The surface covered by this binder had two parts: an extended run of strands and loops near the target's N-terminus, and a helical face further along the chain. The target was an archaeal CdvA-like coiled-coil domain-containing protein, and the binder was a 90-residue miniprotein.

Here is the target: MEVPGGQIMTAKARQLALTPRNITLTPDWKLESEDTISELTLLRKRIGALESLKESKEIEDEIYVELVDSQKAGYLEKVKAAEALAASMKRRLSEVTSNISSLTRYLVNAKLDHKSGELDDETLKLAQGSIEPTLRPLIAEKTDLTSSLKTLEQVLPARVNIG

And here is the starting binder: DEEEITLRYGGEFTDFVVRPLLYLMRFSGGNSSAVQKSFLASFQKFRASLQEALIRQILEKLEDSDDDEEIVIKVDVVFELDERPERRRR

Folding the sequences together gives this model.
């Protein structure tokens, strides 16, 4: 196999974190989902505050409706973007899950070939050394995707109420 | 005394390692243990070279960047699966 020479990738600077011992890359989907969850959560809090002010009669019903309506187009746009993000995250989750399955299958087969005498000790150690460190970040990403999708879907409306 | 910086992959960087490894594994079946060992050793050298190149590029470019600034990382590391080592046939 040949990978084309000169691999190019882009990353946002905020995806990269330096510690004295590590450089960590946070996937873009994770940062985007955290931002989206935070924004939708804040919007729900703002709407709740407006409703509280209406119930305590600190604002009139007409003002309440005007303020909620003024945010409606921006809210719907953010919901649409969040739905697109969730769809993208589901595609990545499927890809990561498939890669984990493939690498796990190869590791099991290497262990079976070793037990049958078809693979020597050193080759098994090289296979384990190649596969296991590659599996760890995939499993971590799968866990993160699963958790983040659950949270994102909890902040998304099941239906848009118009009134 | 001094500790080596490690690169922790996520998302896009993981794919640079995963895809060559999966490709190698498609071709290691049906080959002798010695050939599979050679393929796996080549992969480990590739991964080390890739990690070194990524760390160098990241440290060089991250110094003055804003959080929202896109950083272009170009890595000239190639993984090739050579079926016949040419240096040993001389």
């Amino acid at each position: 196999m040949e990978v084309p020479g000169g691999q190019i990738m882009t990353a946002k600077a905020r995806q990269l974190a330096l510690t004295p011992r590590n450089i960590t890359l946070t996937p873009d989907w994770k940062l985007e989902s955290e931002d989206t969850i935070s924004e939708l959560t804040l919007l729900r809090k703002r709407i709740g505050a407006l409703e509280s002010l209406k119930e305590s009669k600190e604002i009139e019903d007409e003002i309440y409706v005007e303020l909620v309506d003024s945010q409606k187009a921006g809210y719907l746009e953010k919901v649409k973007a969040a739905e697109a993000l969730a769809a993208s995250m589901k595609r990545r989750l499927s890809e990561v899950t498939s890669n984990i399955s493939s690498l796990t299958r190869y590791l099991v087969n290497a262990k079976l070939d070793h037990k049958s005498g078809e693979l020597d000790d050193e080759t098994l150690k090289l296979a384990q050394g190649s596969i296991e460190p590659t599996l760890r970040p995939l499993i971590a990403e799968k866990t993160d995707l699963t958790s983040s999708l659950k949270t994102l879907e909890q902040v998304l409306p099941a239906r848009v109420n118009i009134g | 005394d001094e500790e080596e910086i490690t690169l922790r992959y996520g998302g896009e960087f993981t794919d640079f390692v995963v895809r060559p490894l999966l490709y190698l594994m498609r071709f290691s079946g049906g080959n002798s243990s010695a050939v599979q060992k050679s393929f796996l050793a080549s992969f480990q050298k590739f991964r080390a070279s890739l990690q070194e190149a990524l760390i160098r590029q990241i440290l060089e470019k991250l110094e003055d960047s804003d959080d929202d600034e896109e950083i272009v990382i170009k890595v000239d590391v190639v993984f090739e699966l050579d079926e016949r080592p040419e240096r040993r046939r001389r």

Every structure and every effect on binding that follows was computed rather than measured, and may be mistaken. Each mutant was compared with the parent, meaning the best design up to that point, and all edits were made in the binder.

Let's begin in the binder's opening loop, with E3->R + E4->S. E3 had formed a salt bridge with target R21, which E4 only grazed. The pair was predicted to be harmless, and the parent stayed. With the bridge gone, R3 merely brushed target P20, so that charge pair was apparently dispensable.

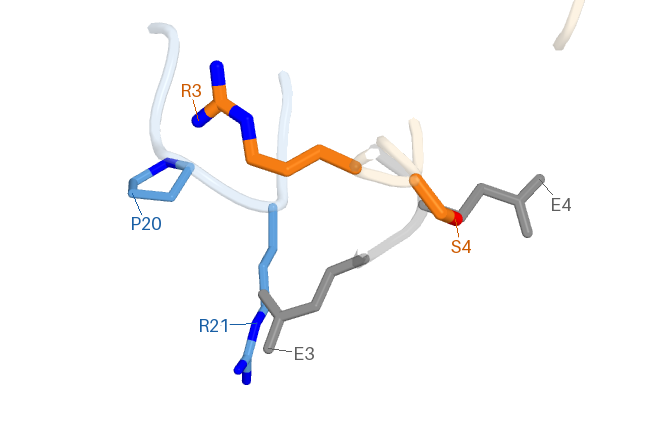
E3->R + E4->S beside target P20 and R21, with old side chains in gray, new ones in orange and target residues in blue. These views use one predicted model apiece and draw its polar contacts as dashes; the text counts only contacts that most of the models share.

Next came R8->E + R26->S + R47->Q. R8 had hydrogen-bonded to target N22 and paired its backbone with I23 and L25. In the binder's helices, R26 had skimmed target Y106, and R47 had bonded to the backbone of target G129 and S130. Computed binding stayed about level, so nothing was kept. The side-chain hydrogen bonds disappeared, but E8 retained the backbone pairing, which may explain why a charge reversal was tolerated there.

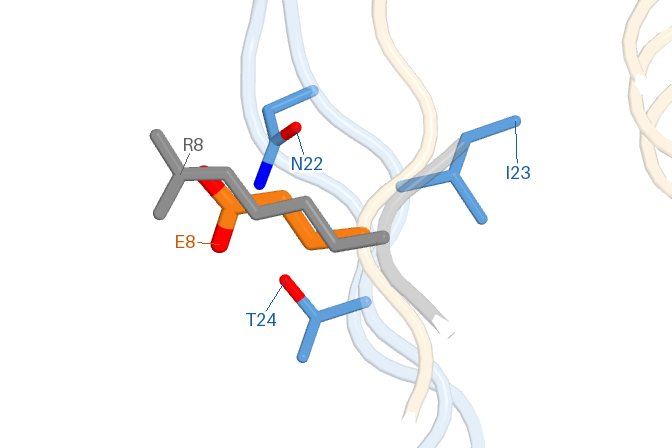
R8->E with target N22, I23 and T24.

In K37->R + I71->K, the helical lysine had made salt bridges to target D120 and E122, while the strand isoleucine had shared a backbone bond with target A11 and rested on A13. The calculation had no real preference, and the parent remained. Arginine preserved both bridges, and K71 kept the old strand contacts, so each seemed able to do its predecessor's job.

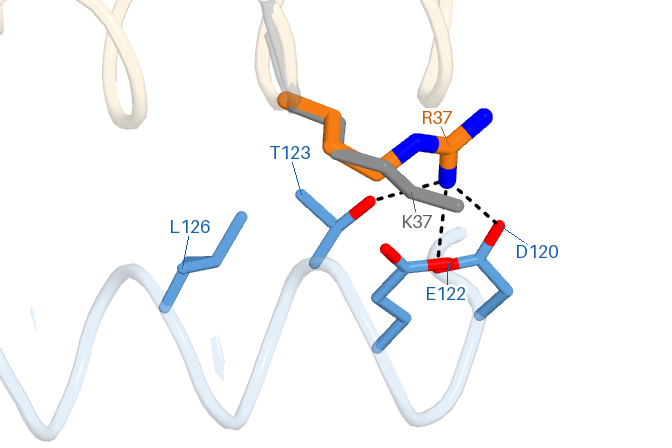
K37->R among target D120, E122, T123 and L126.

Then there was Y23->R + E69->D. Y23 had lain against target M1, and E69 had bonded backbone to backbone with target A13. This mutant came out roughly even in the prediction and was set aside. R23 hardly reached M1, suggesting that little depended on that contact, and D69 kept a bond that needs no particular side chain.

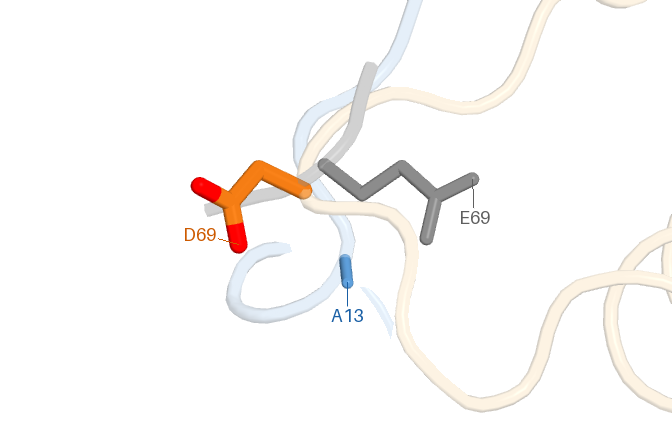
E69->D next to target A13.

The mutant D15->Y + F16->W + I73->S involved both the first helix and the strand. D15 had a salt bridge to target R92, F16 sat against target Q7 and M9, and I73 paired with the backbone of M9. Computed binding went down sharply, and the edits were discarded. The model could not place the binder reliably, leaving no new contacts to read. A lost charge, a crowded ring or a weakened strand could each have contributed.

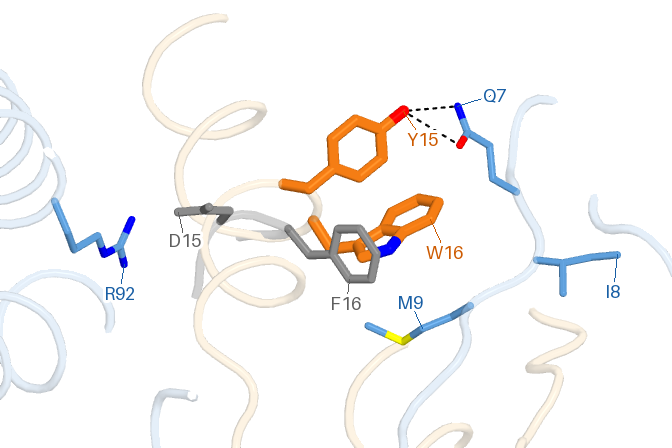
F16->W + D15->Y with target Q7, I8, M9 and R92.

Now consider Y9->L + L40->Y + Q44->I. Y9 had made only glancing contact with target L25 and P137. On the binder's second helix, L40 had covered target L126 and A127, and Q44 had hydrogen-bonded to target S130. The combination was predicted to be helpful and became the parent. L9 settled against target L25, Y40 extended its coverage to S130, and I44 leaned on L126. Binder G10 also gained a backbone bond to target L25. Better burial of exposed leucines was a plausible reason, though no single edit could take the credit.

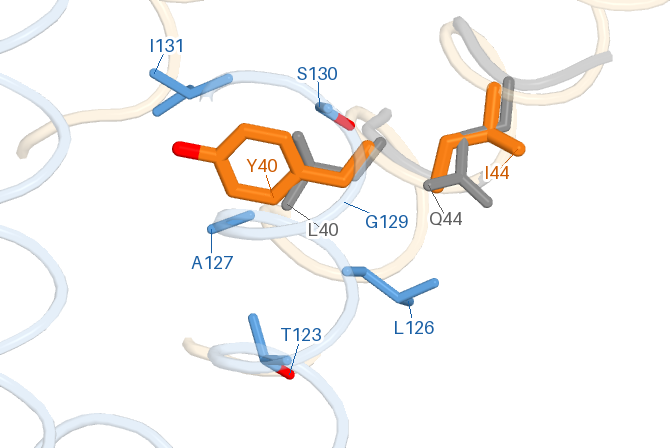
L40->Y + Q44->I against target T123, L126, A127, G129, S130 and I131.

On that parent came F13->Y + I73->D. F13 had nestled among target M9, A11, Q15 and L25, while I73 had met M9 through both backbone bonding and packing. The calculation disfavored the pair, and it was dropped. The binder shifted, Y13 hydrogen-bonded to the backbone of target T10, and D73 lost the pairing with M9. Aspartate is a poor strand former, and the added hydroxyl may have suited a greasy site badly; either could have moved the binder.

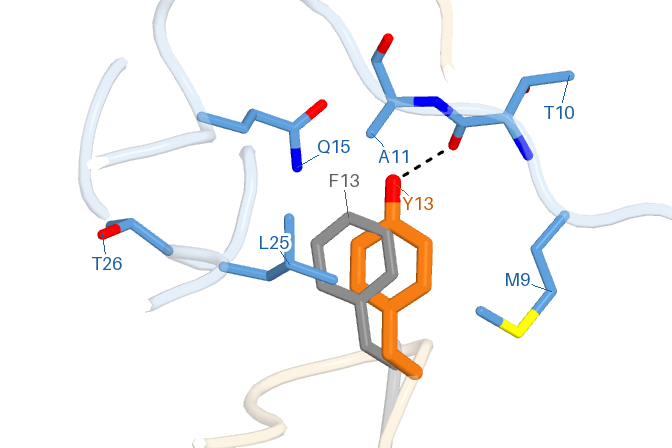
F13->Y amid target M9, T10, A11, Q15, L25 and T26.

With R8->K + R47->Q, two arginines were exchanged. R8 had hydrogen-bonded to target N22 and touched T24, and R47 had bonded to the backbone of target G129 and S130 while lying on P133. This mutant came out behind in the prediction and was not kept. K8 lost the bond to N22, and the shorter Q47 only brushed target T134. Since glutamine at 47 had been tolerated earlier, any cost there probably depended on the surrounding sequence.

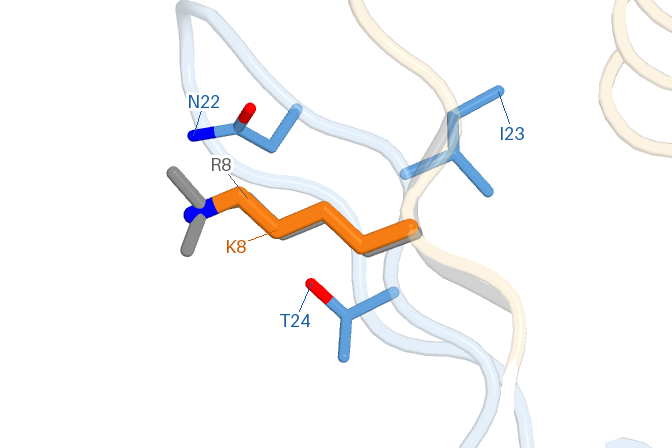
R8->K near target N22, I23 and T24.

The next edits were K37->Y + E70->L. K37 had stretched along target E122, T123 and L126, with a salt bridge to E122, and E70 had touched target T10. They were predicted to be very harmful, so the parent stood. No dependable bound arrangement emerged. Arginine's earlier acceptance at 37 hinted that this acidic patch wanted a positive charge, but the leucine at 70 could not be ruled out.

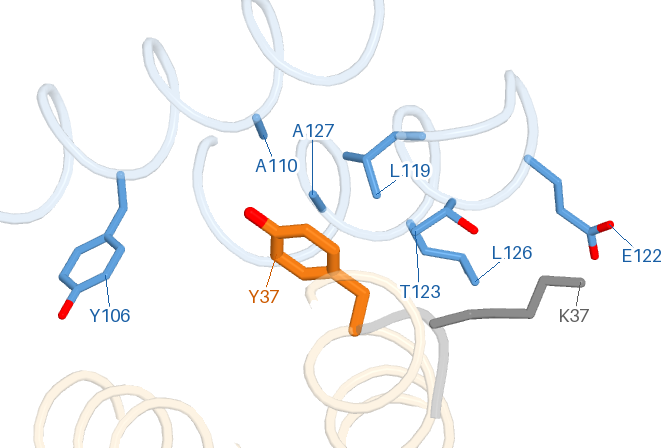
K37->Y with target Y106, A110, L119, E122, T123, L126 and A127.

In E12->I + E69->K, the first glutamate had hydrogen-bonded to target Q15, and the second had paired with the backbone of target A13. Computed binding went down, and neither edit was carried forward. I12 traded the hydrogen bond for packing on target M9, while K69 held its backbone bond. That pointed toward the polar contact at 12, although the charge reversal at 69 might also have mattered.

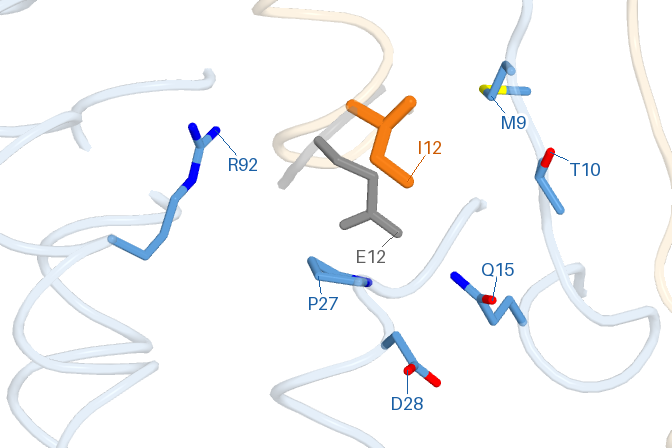
E12->I with target M9, T10, Q15, P27, D28 and R92.

Back in the opening loop, we have E4->N + G10->A. E4 had scarcely touched target R21, and G10 had shared a backbone bond with target L25. The calculation favored this mutant, which took over as the parent. N4 remained peripheral, but A10 now packed against L25, as did binder L7. Meanwhile, the backbone bond at 10 went, along with binder R8's bonds to target N22 and I23. Nonpolar cover for L25 may have outweighed those losses, though the alanine was never tested alone.

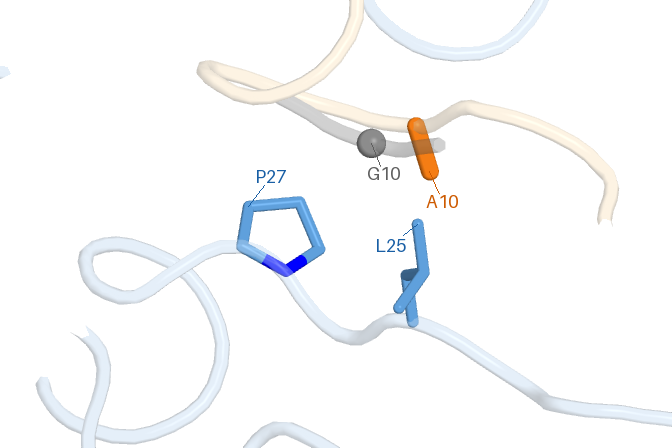
G10->A beside target L25 and P27.

Then came T6->E + T14->S + I71->V. T6 had paired with the backbone of target R21 and I23, T14 had rested on target P137, and I71 had bonded to target A11 and packed on A13. The set was predicted to be harmful and was left behind. The backbone bonds at 6 and 71 survived, but S14 no longer packed on P137, nor V71 on A13. Each of those two edits removed one carbon, perhaps loosening the fit.

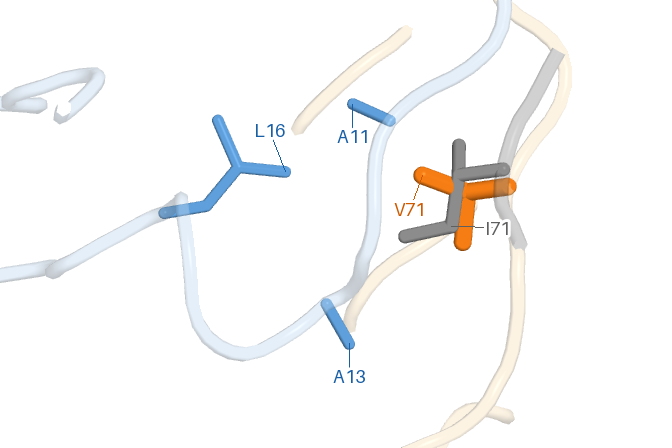
I71->V with target A11, A13 and L16.

One of those edits returned in T6->E + R8->K. T6 had its backbone bonds to target R21 and I23, while R8 in this parent only skimmed target N22, I23 and L25. Computed binding hardly moved, and the parent was retained. E6 kept the pairing and K8 stayed at the margin, so neither side chain seemed important in this setting.

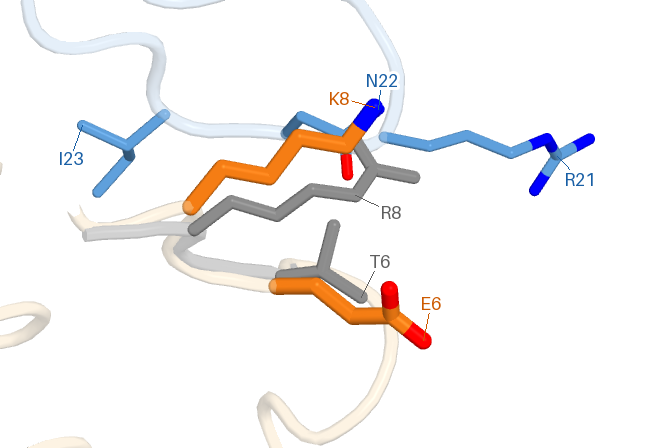
T6->E + R8->K alongside target R21, N22 and I23.

In S33->P + I71->V, the serine had touched target L119 and hydrogen-bonded to T123, and the isoleucine had its contacts with target A11 and A13. These edits were predicted to be harmless, leaving the parent in place. P33 gave up the hydrogen bond, while V71 kept its backbone bond and packed on A11. With T6->E and I71->V each tolerated in other company, T14->S became the likeliest cause of the earlier predicted decline.

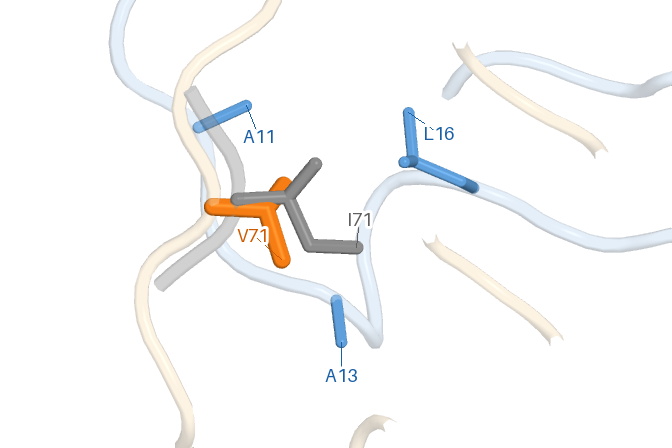
I71->V shown with target A11, A13 and L16.

The mutant L22->K + Y23->R + L59->E put charges in both helices. L22 had lain against target N99 and L103, Y23 against target V3 and P4, and L59 against target L18 and I23. It came out behind in the prediction and was not adopted. K22 hydrogen-bonded to N99 but left L103, R23 moved to target M1, and E59 lost I23. The binder's opening loop also loosened from I23. Arginine at 23 had been tolerated before, so charging the leucine sites was the more probable cause.

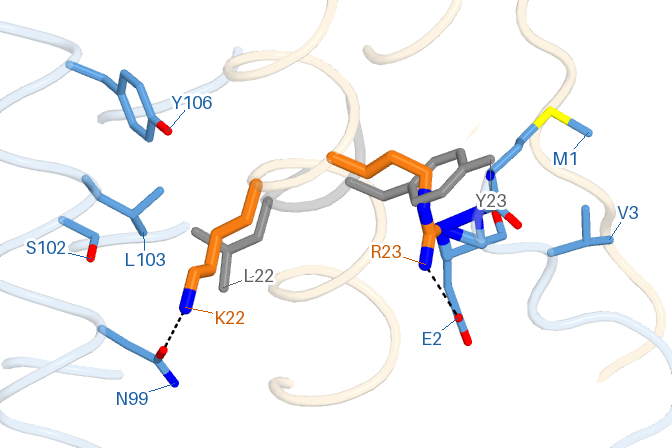
L22->K + Y23->R with target M1, E2, V3, N99, S102, L103 and Y106.

The best design overall therefore carried E4->N + Y9->L + G10->A + L40->Y + Q44->I. It came out ahead of the start in the prediction, with a confidently modelled interface.

Its sequence was: DEENITLRLAGEFTDFVVRPLLYLMRFSGGNSSAVQKSFYASFIKFRASLQEALIRQILEKLEDSDDDEEIVIKVDVVFELDERPERRRR

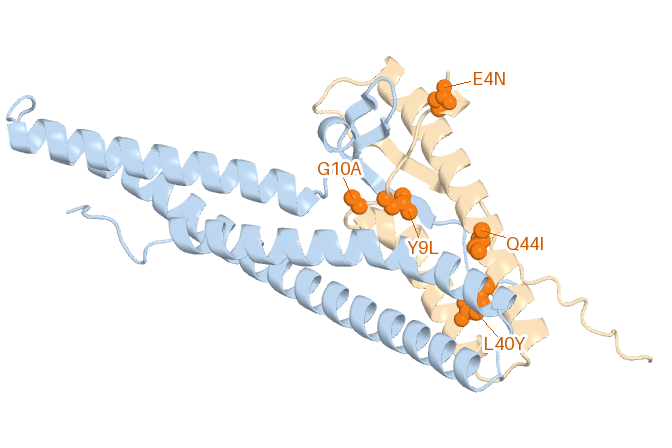
The whole final complex, with the target in pale blue, the binder in pale orange and side chains that differ from the start as orange spheres.

So what did this target want? Along its extended region, the predictions favored backbone pairing from binder positions 6, 69, 71, 73 and 75, with some side-chain freedom at 6, 69 and 71. They favored nonpolar cover for target M9, I23 and L25, supplied by binder L7, A10, F13, F16 and L59, and they preferred the mutant with leucine at 9. On the helical face, they favored hydrophobic or aromatic side chains at binder 22, 40 and 44, over target L103 and L126.

Among polar contacts, the predictions supported keeping lysine or arginine at 37 opposite target E122, and more tentatively binder E12 and D15 facing target Q15 and R92. Binder T14 and R47 also looked worth retaining. The disfavored mutants had put charges on packed leucines, polar residues at 73, or bulky rings at 15, 16 and 37. Because edits always came in groups, each of those was a caution drawn from the calculations and still needed testing on its own.